# Varying a nanobody against a bacterial YdhG-like protein

The site on this bacterial YdhG-like domain-containing protein poses a mixed chemical problem. Tyrosine and tryptophan rings lie among arginines and lysines, so a binder must cover aromatic surface while accommodating nearby positive charge.

Target sequence: MDRSPRGAASKSRNDGGGASAKIRAYMASLPPESRAALQKLRADVKAAAPGAVESFSYGIPGFRLDGRLLVWCAAWKRHTSLYPITPALLRAHRVNVAGYETSKGTIRFPRTSPIPSALVRRLVKARVSEVKTAKKARS

Starting nanobody (VHH): EVQLVESGGGLVQPGRSLTLSCAASGFTSDIIAMGWYRQAPGKQRELVAAIIYEPLNYADSVKGRFTISRDNAKNSIYLQMNSLRPEDTALYYCAAEPGDRDQRRYWGQGTQVTVSS

Here is the predicted structure of the unmutated complex.
């Protein structure tokens, strides 16, 4: 009995060239305050990681650096979120994140307050360091 | 080699339930995100549900009916599909994105779900 190759994963590059259109559609679907907050969050990510390229996956916008996932960022009904935020990053920035809801790899910025740019940039720079530390597997 | 093995698809009547499973193997680093996508004939592949450390996102059309879950010890995700409708008929794909691997999202080969009288 021949065992067929079952379950072997196929690979694809990320969303290819369609990410810009998907991000535009996502942003257009948001209420104005949610859109403005997410635009600010995206700008802060870009400032902290100038080589990052925007992407779209799992229904939300994100950024990749050197082909690797850097962060996702998304707007929800009552907050704007940044992912992933590792346990190590949470520990290293415990004081600065104490006023925000953090759970299982996310930080949530309430709609009722401005995006805290200094904190966002600090977290993204730390995430850049995590991604670069892992880059040995890519050579 | 990286593998994503979907199972649990089939032919069912409207209103019934199915559970889909996807087991991931061959990844050398943590899998940051996993999810279910579906593609009906003549339509674009669409997100159904995603989990990034915890359940993250559901398509509006499945909220309240479908539940994604994850067993990290088995590197597996599940999709509990209740109250199935004919419009849920599609090929359902598992997707996985590793954290430390170069740029790729991996896809399974898909499992067919058909909901008809």
């Amino acid at each position: 009995m021949d065992r067929s190759p079952r379950g072997a994963a196929s690979k694809s590059r990320n969303d290819g060239g369609g990410a810009s259109a998907k991000i535009r559609a996502y942003m257009a679907s948001l209420p104005p305050e949610s859109r403005a907050a997410l635009q600010k969050l995206r700008a802060d990510v870009k400032a902290a990681a100038p080589g990052a390229v925007e992407s779209f996956s799992y229904g939300i916008p994100g950024f990749r650096l050197d082909g690797r996932l850097l962060v996702w960022c998304a707007a929800w009904k009552r907050h704007t979120s940044l992912y992933p935020i590792t346990p190590a990053l949470l520990r290293a920035h415990r004081v600065n994140v104490a006023g925000y809801e953090t759970s299982k790899g996310t930080i949530r910025f309430p709609r009722t307050s401005p995006i805290p740019s200094a904190l966002v940039r600090r977290l993204v720079k730390a995430r850049v360091s995590e991604v670069k530390t892992a880059k040995k597997a890519r050579s | 080699e990286v593998q994503l093995v979907e199972s649990g698809g089939g032919l069912v009547q409207p209103g019934r339930s199915l559970t889909l499973s996807c087991a991931a193997s061959g990844f050398t680093s943590d899998i940051i995100a996993m999810g279910w996508y579906r593609q009906a004939p003549g339509k674009q592949r669409e997100l159904v549900a995603a989990i990034i450390y915890e359940p993250l996102n559901y398509a509006d059309s499945v909220k309240g009916r479908f539940t994604i879950s994850r067993d990290n010890a088995k590197n597996s995700i599940y999709l509990q599909m209740n109250s199935l409708r004919p419009e849920d008929t599609a090929l359902y794909y598992c997707a996985a994105e590793p954290g430390d691997r170069d740029q790729r999202r991996y896809w399974g080969q898909g499992t067919q779900v058909t909901v008809s009288s």

All structures and binding outcomes here were computed, and none was measured. Numbering runs sequentially along each chain and follows no antibody scheme.

At the start, binder Ala33, Tyr37, Leu47 and Ala50 surrounded target Tyr58, and all three binding loops (CDRs) touched target Trp72. Each mutant was compared with the working design, the best so far, and only a predicted improvement replaced it.

## Y53L and E97M

Binder Tyr53 touched target Lys104 and Gly105, while binder Glu97 met target Tyr58 and Trp72 and formed a salt bridge with Arg64. The short version of the prediction: likely no change.

Leu53 contacted target Tyr83, Pro84 and Gly105 in a shifted pose. Met97 kept both rings and reached target Leu69, perhaps offsetting the lost salt bridge.

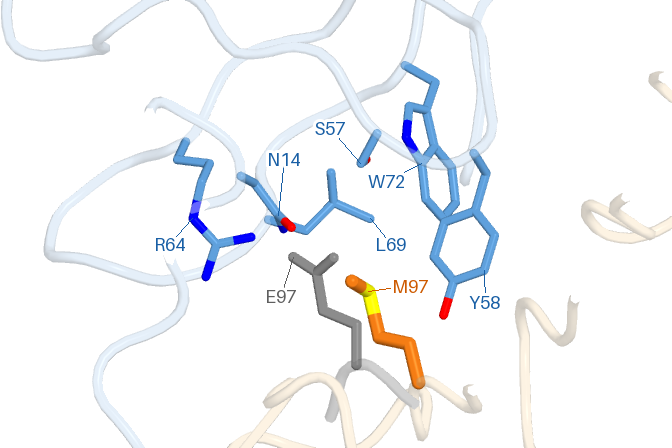
E97M is shown near target Tyr58, Arg64, Leu69 and Trp72, with the old side chain gray, the new one orange and target residues blue. Dashes in these pictures mark polar contacts in a single prediction; the description keeps to bonds found in a majority of the models.

## Y53H and E97D

Binder Tyr53, beside target Lys104 and Gly105, became histidine, and binder Glu97, paired with target Arg64, became aspartate. This variant was predicted to bind no differently from the working design.

His53 kept only target Lys104, and Asp97 only target Tyr58. Again, the salt bridge seemed dispensable.

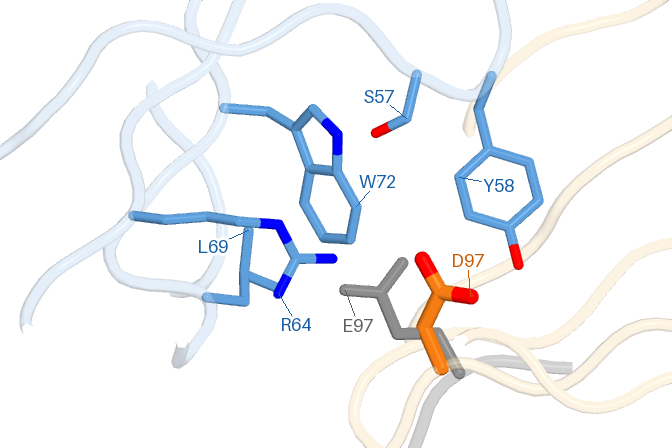
E97D is shown with target Tyr58, Arg64 and Trp72.

## R105E

Binder Arg105 formed a salt bridge with target Asp15, made a backbone hydrogen bond with Ser12, and touched Ser57 and Tyr58. Our model estimated that R105E boosted binding, and it was carried forward.

Glu105 hydrogen-bonded to target Tyr58, as did the backbone of binder Glu97. Removing a bulky positive side chain from an arginine-rich neighborhood may explain the gain.

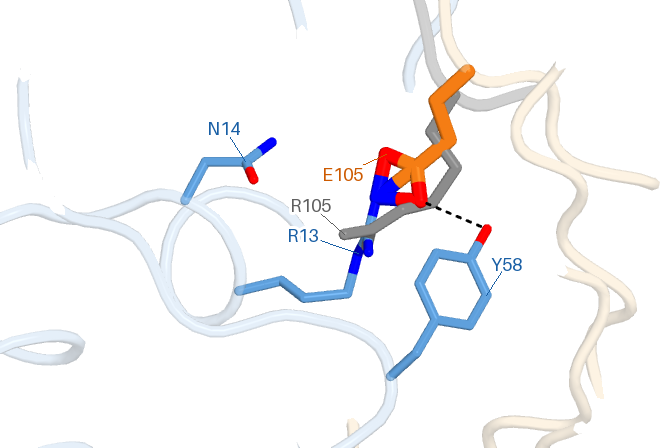
R105E is shown near target Arg13, Asn14 and Tyr58, with the old binder laid onto the new pose.

## L56I

Binder Leu56 only grazed target Trp76. The L56I variant showed unchanged predicted binding.

Ile56 made no lasting contact, which suggests that this side chain contributed little. The pose shifted, and binder Glu1 paired with target Arg6.

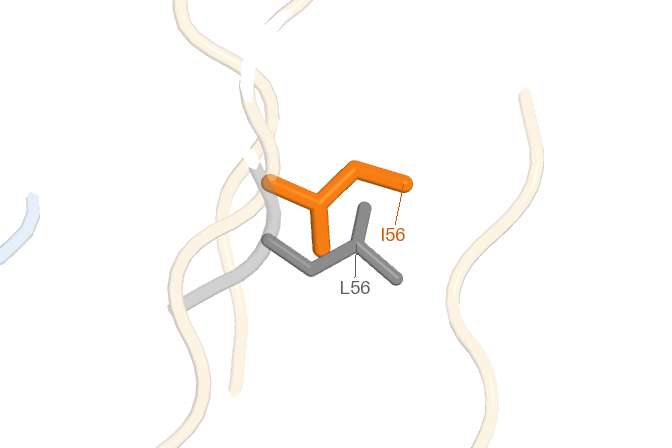
L56I is shown with no target residue close enough to draw.

## S29G

Binder Ser29, in CDR1, had no stable contact with the target. With S29G in place, the binder was predicted to match the working design.

Gly29 also lacked a partner. Binder Glu105 lost its hydrogen bond to target Tyr58 at no apparent cost.

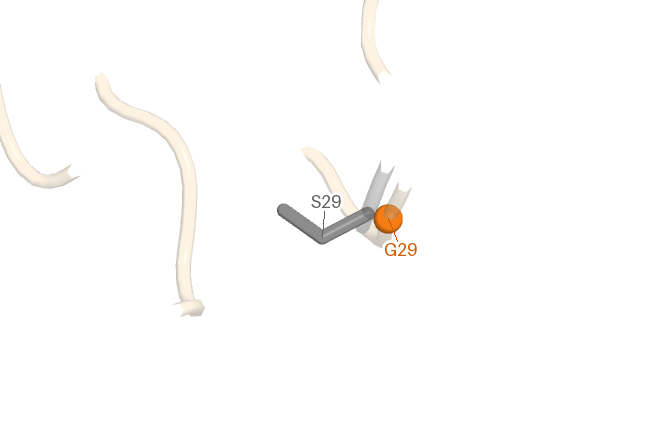
S29G is shown with the old binder laid onto the new pose and no target residue nearby.

## A33S and A96G

Binder Ala33 rested against target Tyr58 and Trp72, and the backbone of binder Ala96 hydrogen-bonded to that tyrosine. The prediction in short: likely worse binding.

Ser33 gained a hydrogen bond to target Tyr58, but Gly96 only brushed it. The pose moved, and binder Tyr37 and Ile52 lost interactions with the same residue. Either mutation could have disturbed this close fit.

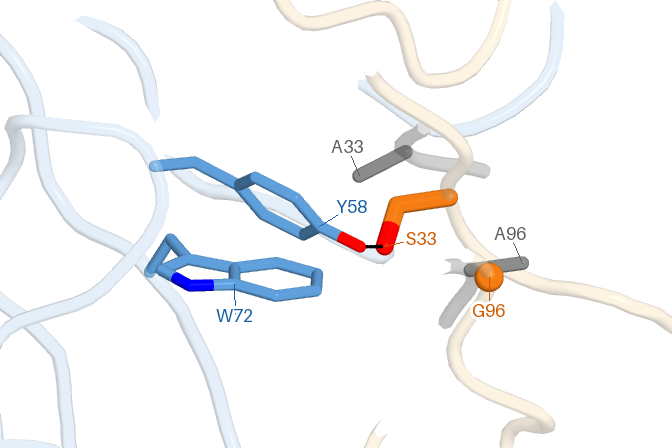
A33S and A96G are shown with target Tyr58 and Trp72.

## P98G

Binder Pro98, in CDR3, made no persistent target contact. The P98G variant was predicted to be a stronger binder than the working design, and replaced it.

Gly98 made no contact either, but binder Asp100 and Gln103 now reached target Arg68. Proline restricts the backbone whereas glycine frees it, so the loop may have settled more comfortably.

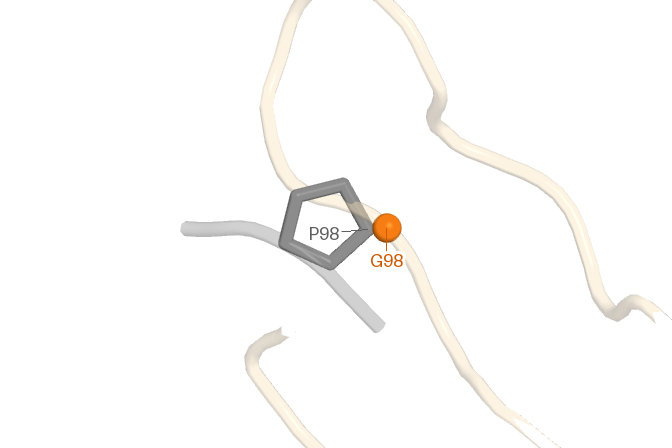
P98G is shown with no target residue in range.

## A33I

Binder Ala33, against target Tyr58 and Trp72, was enlarged to isoleucine. Our model estimated that A33I did not change binding.

Ile33 touched both rings, but the pose shifted. Binder Ile52 lost packing while binder Ile32 and Leu56 gained some, possibly an even trade.

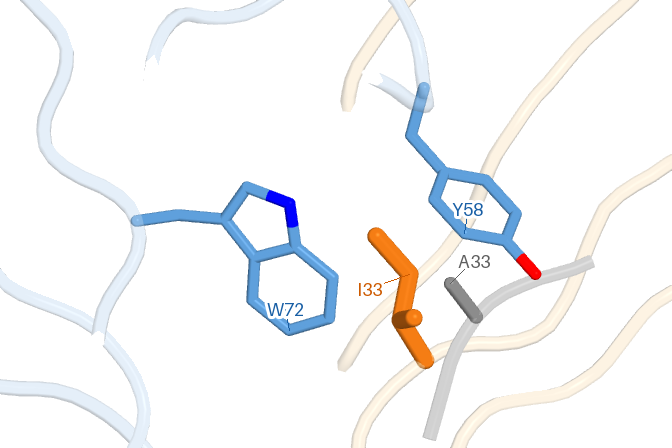
A33I is shown with target Tyr58 and Trp72.

## I52E

Binder Ile52, in CDR2, nestled among target Tyr58, Ile60, Trp72 and Tyr83. The I52E variant showed poorer predicted binding.

Glu52 exchanged all that packing for a hydrogen bond to target Tyr83. A carboxylate is costly to remove from water, and this largely nonpolar patch probably offered too little in return.

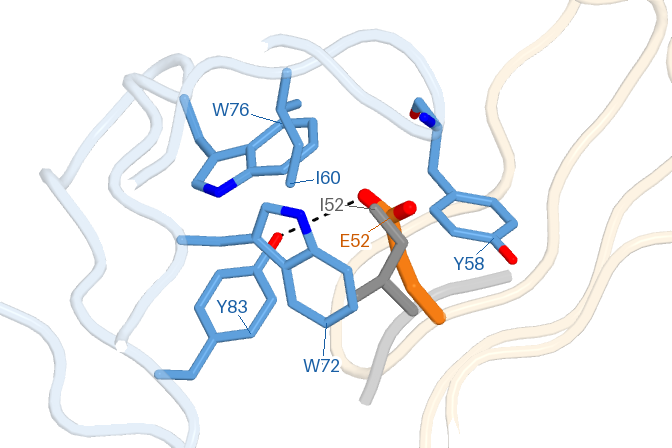
I52E is shown among target Tyr58, Ile60, Trp72 and Tyr83.

## M34V and D100I

Binder Met34 lightly touched target Tyr58, and the backbone of binder Asp100 hydrogen-bonded to target Arg68. With both mutations in place, the binder was expected to match the working design.

Val34 remained marginal. Ile100 lost the hydrogen bond but leaned on target Glu130, suggesting that this stretch of CDR3 could change partners cheaply.

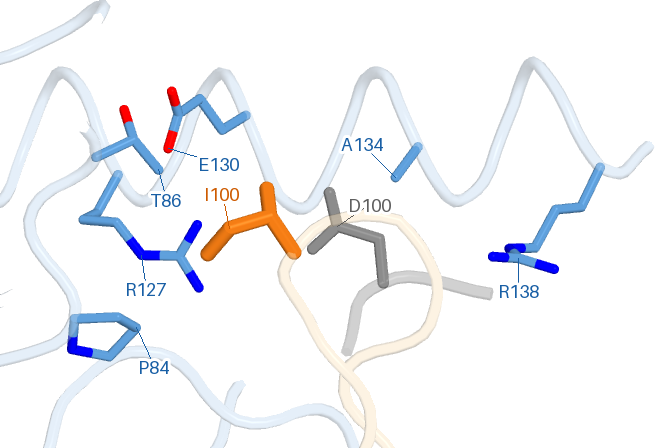
D100I is shown near target Arg127, Glu130 and Ala134.

## L56N and E105I

Binder Leu56 skimmed target Trp76, and binder Glu105 now only brushed target Ser57, Tyr58 and Arg64. The short version for this pair: likely no change in predicted binding.

Asn56 found no partner. Ile105 touched target Asn14 and Tyr58 and restored the backbone bond to Ser12. Tolerance of isoleucine suggests that losing arginine mattered more than gaining an acid.

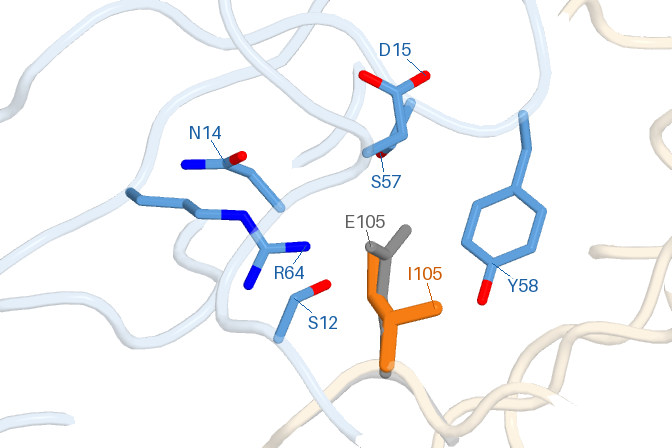
E105I is shown with target Ser12, Asn14 and Tyr58.

## Y53L and P55D

Binder Tyr53 lay against target Pro84 and Gly105, and binder Pro55 against target Trp76. This variant was modelled as a stronger binder than the working design, and both mutations were kept.

Leu53 touched target Tyr83 and Gly105. Asp55 hydrogen-bonded to target Trp76 and Tyr83 and formed a salt bridge with Arg108. An acid suits these hydrogen-bond donors, making Asp55 a plausible contributor, although it was not tested alone.

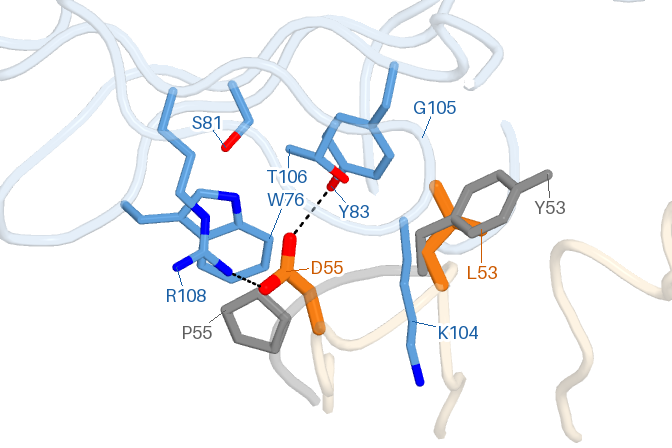
Y53L and P55D are shown with target Trp76, Tyr83, Gly105 and Arg108.

## E105Q and Y106Q

Binder Glu105 had faint contact with target Ser10, Ser57 and Tyr58, as did binder Tyr106 with target Ala9. Our model estimated that the glutamines left binding unchanged.

In a shifted pose, Gln105 rested on target Tyr58 and Gln106 had no regular partner. Negative charge at binder position 105 again appeared optional.

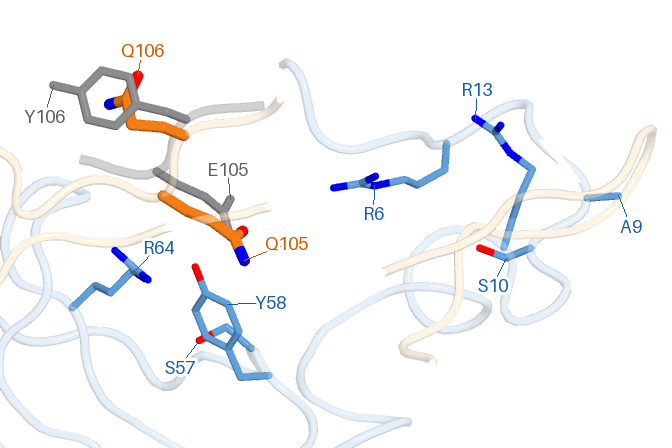
E105Q and Y106Q are shown near target Ala9, Ser10, Ser57 and Tyr58.

## L53Y and L56I

Binder Leu53 contacted target Tyr83 and Gly105, while binder Leu56 just reached target Trp76. The variant showed better predicted binding and became the working design.

The restored Tyr53 spread across target Tyr83, Pro84, Lys104, Gly105 and Thr106, and binder Asp55 gained a hydrogen bond to target Ser81. Ile56 stayed peripheral. Since L56I alone had been neutral in an earlier background, the broad tyrosine ring was the likelier cause.

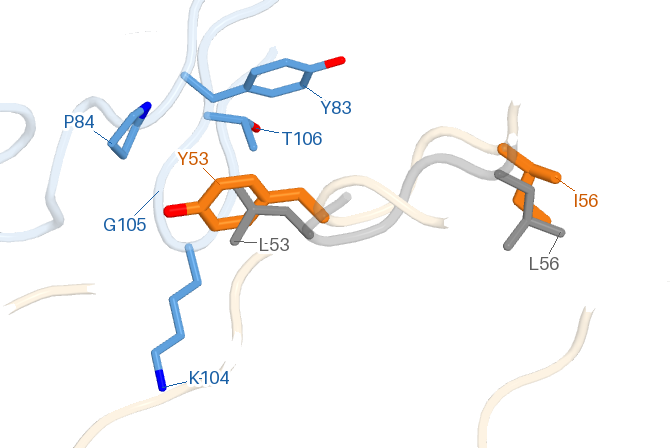
L53Y and L56I are shown with target Tyr83, Pro84, Lys104, Gly105 and Thr106.

## A33E and A95R

Binder Ala33 and Ala95 both touched target Tyr58, and the former also met target Trp72. With A33E and A95R in place, the binder was predicted to underperform the working design by a wide margin.

Both new residues hydrogen-bonded to target Tyr58, Glu33 through its backbone, but Arg95 approached target Arg64 and the pose shifted. Crowding, charge burial and repulsion may all have contributed, and neither mutation can be blamed separately.

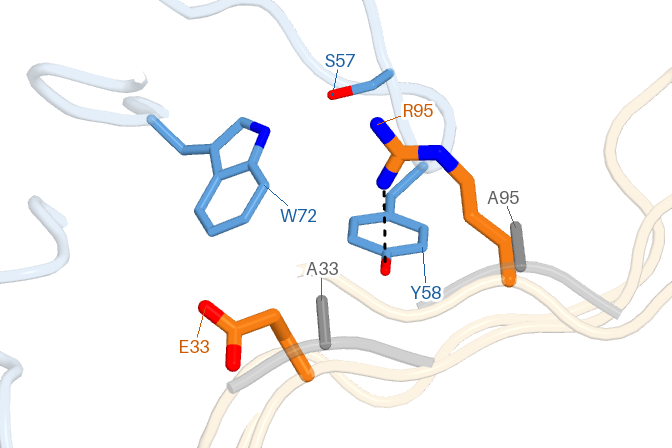
A33E and A95R are shown with target Ser57, Tyr58 and Trp72.

## Y106F

Binder Tyr106 had no consistent target contact at this stage. The prediction for Y106F, in brief: likely no change.

Phe106 was equally unengaged, so the missing hydroxyl probably had no role at the interface.

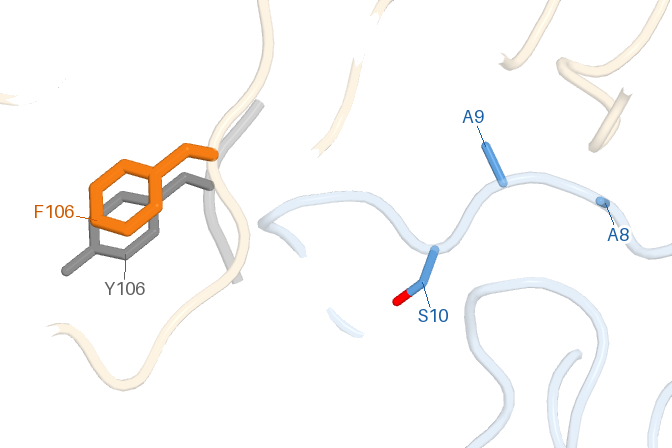
Y106F is shown near target Ala8, Ala9 and Ser10.

## E105D

Binder Glu105 made glancing contact with target Ser57, Tyr58 and Arg64. The E105D variant was no different from the working design in computed binding.

The pose shifted, and Asp105 grazed target Arg13 and Tyr58. Side-chain length seemed unimportant for so loosely held an acid.

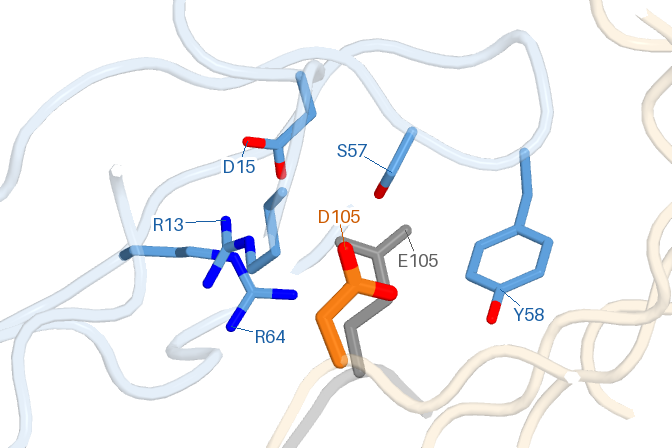
E105D is shown near target Arg13, Tyr58 and Arg64.

## The resulting design

The best design overall came from the L53Y and L56I mutant. It differed from the start by P55D, L56I, P98G and R105E, and was predicted to bind far better, with a confidently modelled interface.

Final sequence: EVQLVESGGGLVQPGRSLTLSCAASGFTSDIIAMGWYRQAPGKQRELVAAIIYEDINYADSVKGRFTISRDNAKNSIYLQMNSLRPEDTALYYCAAEGGDRDQREYWGQGTQVTVSS

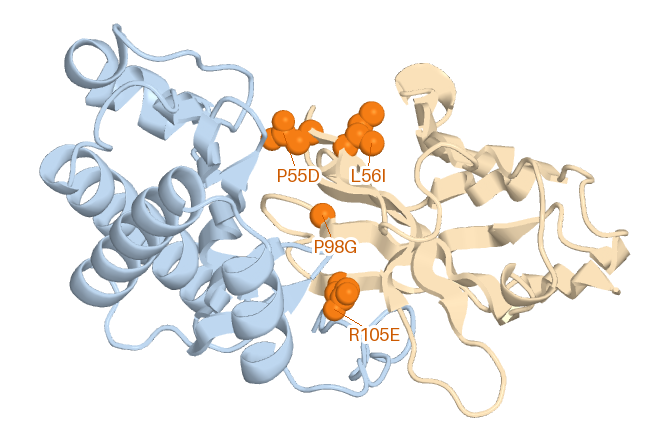
The final complex is shown with the target pale blue, the binder pale orange and side chains that differ from the start as orange spheres.

## What this target wants from a binder

The predictions favored a close fit around target Tyr58 and Trp72, built from binder Tyr37, Leu47, a hydrophobic Ile52, and alanines at 33, 50, 95 and 96, although position 33 also accepted isoleucine. In CDR2, they favored a tyrosine at 53 together with an aspartate at 55 facing target Trp76, Ser81, Tyr83 and Arg108.

In CDR3, they preferred glycine to proline at 98, and acidic or neutral residues to arginine at 105. Binder positions 29, 56 and 106 tolerated the changes tried.

The predictions argued against an acid at binder position 52, large charged residues at 33 and 95 together, and A33S paired with A96G. Each of these mutants gained a hydrogen bond yet lost packing on the target's aromatic rings, which suggests protecting that packing first.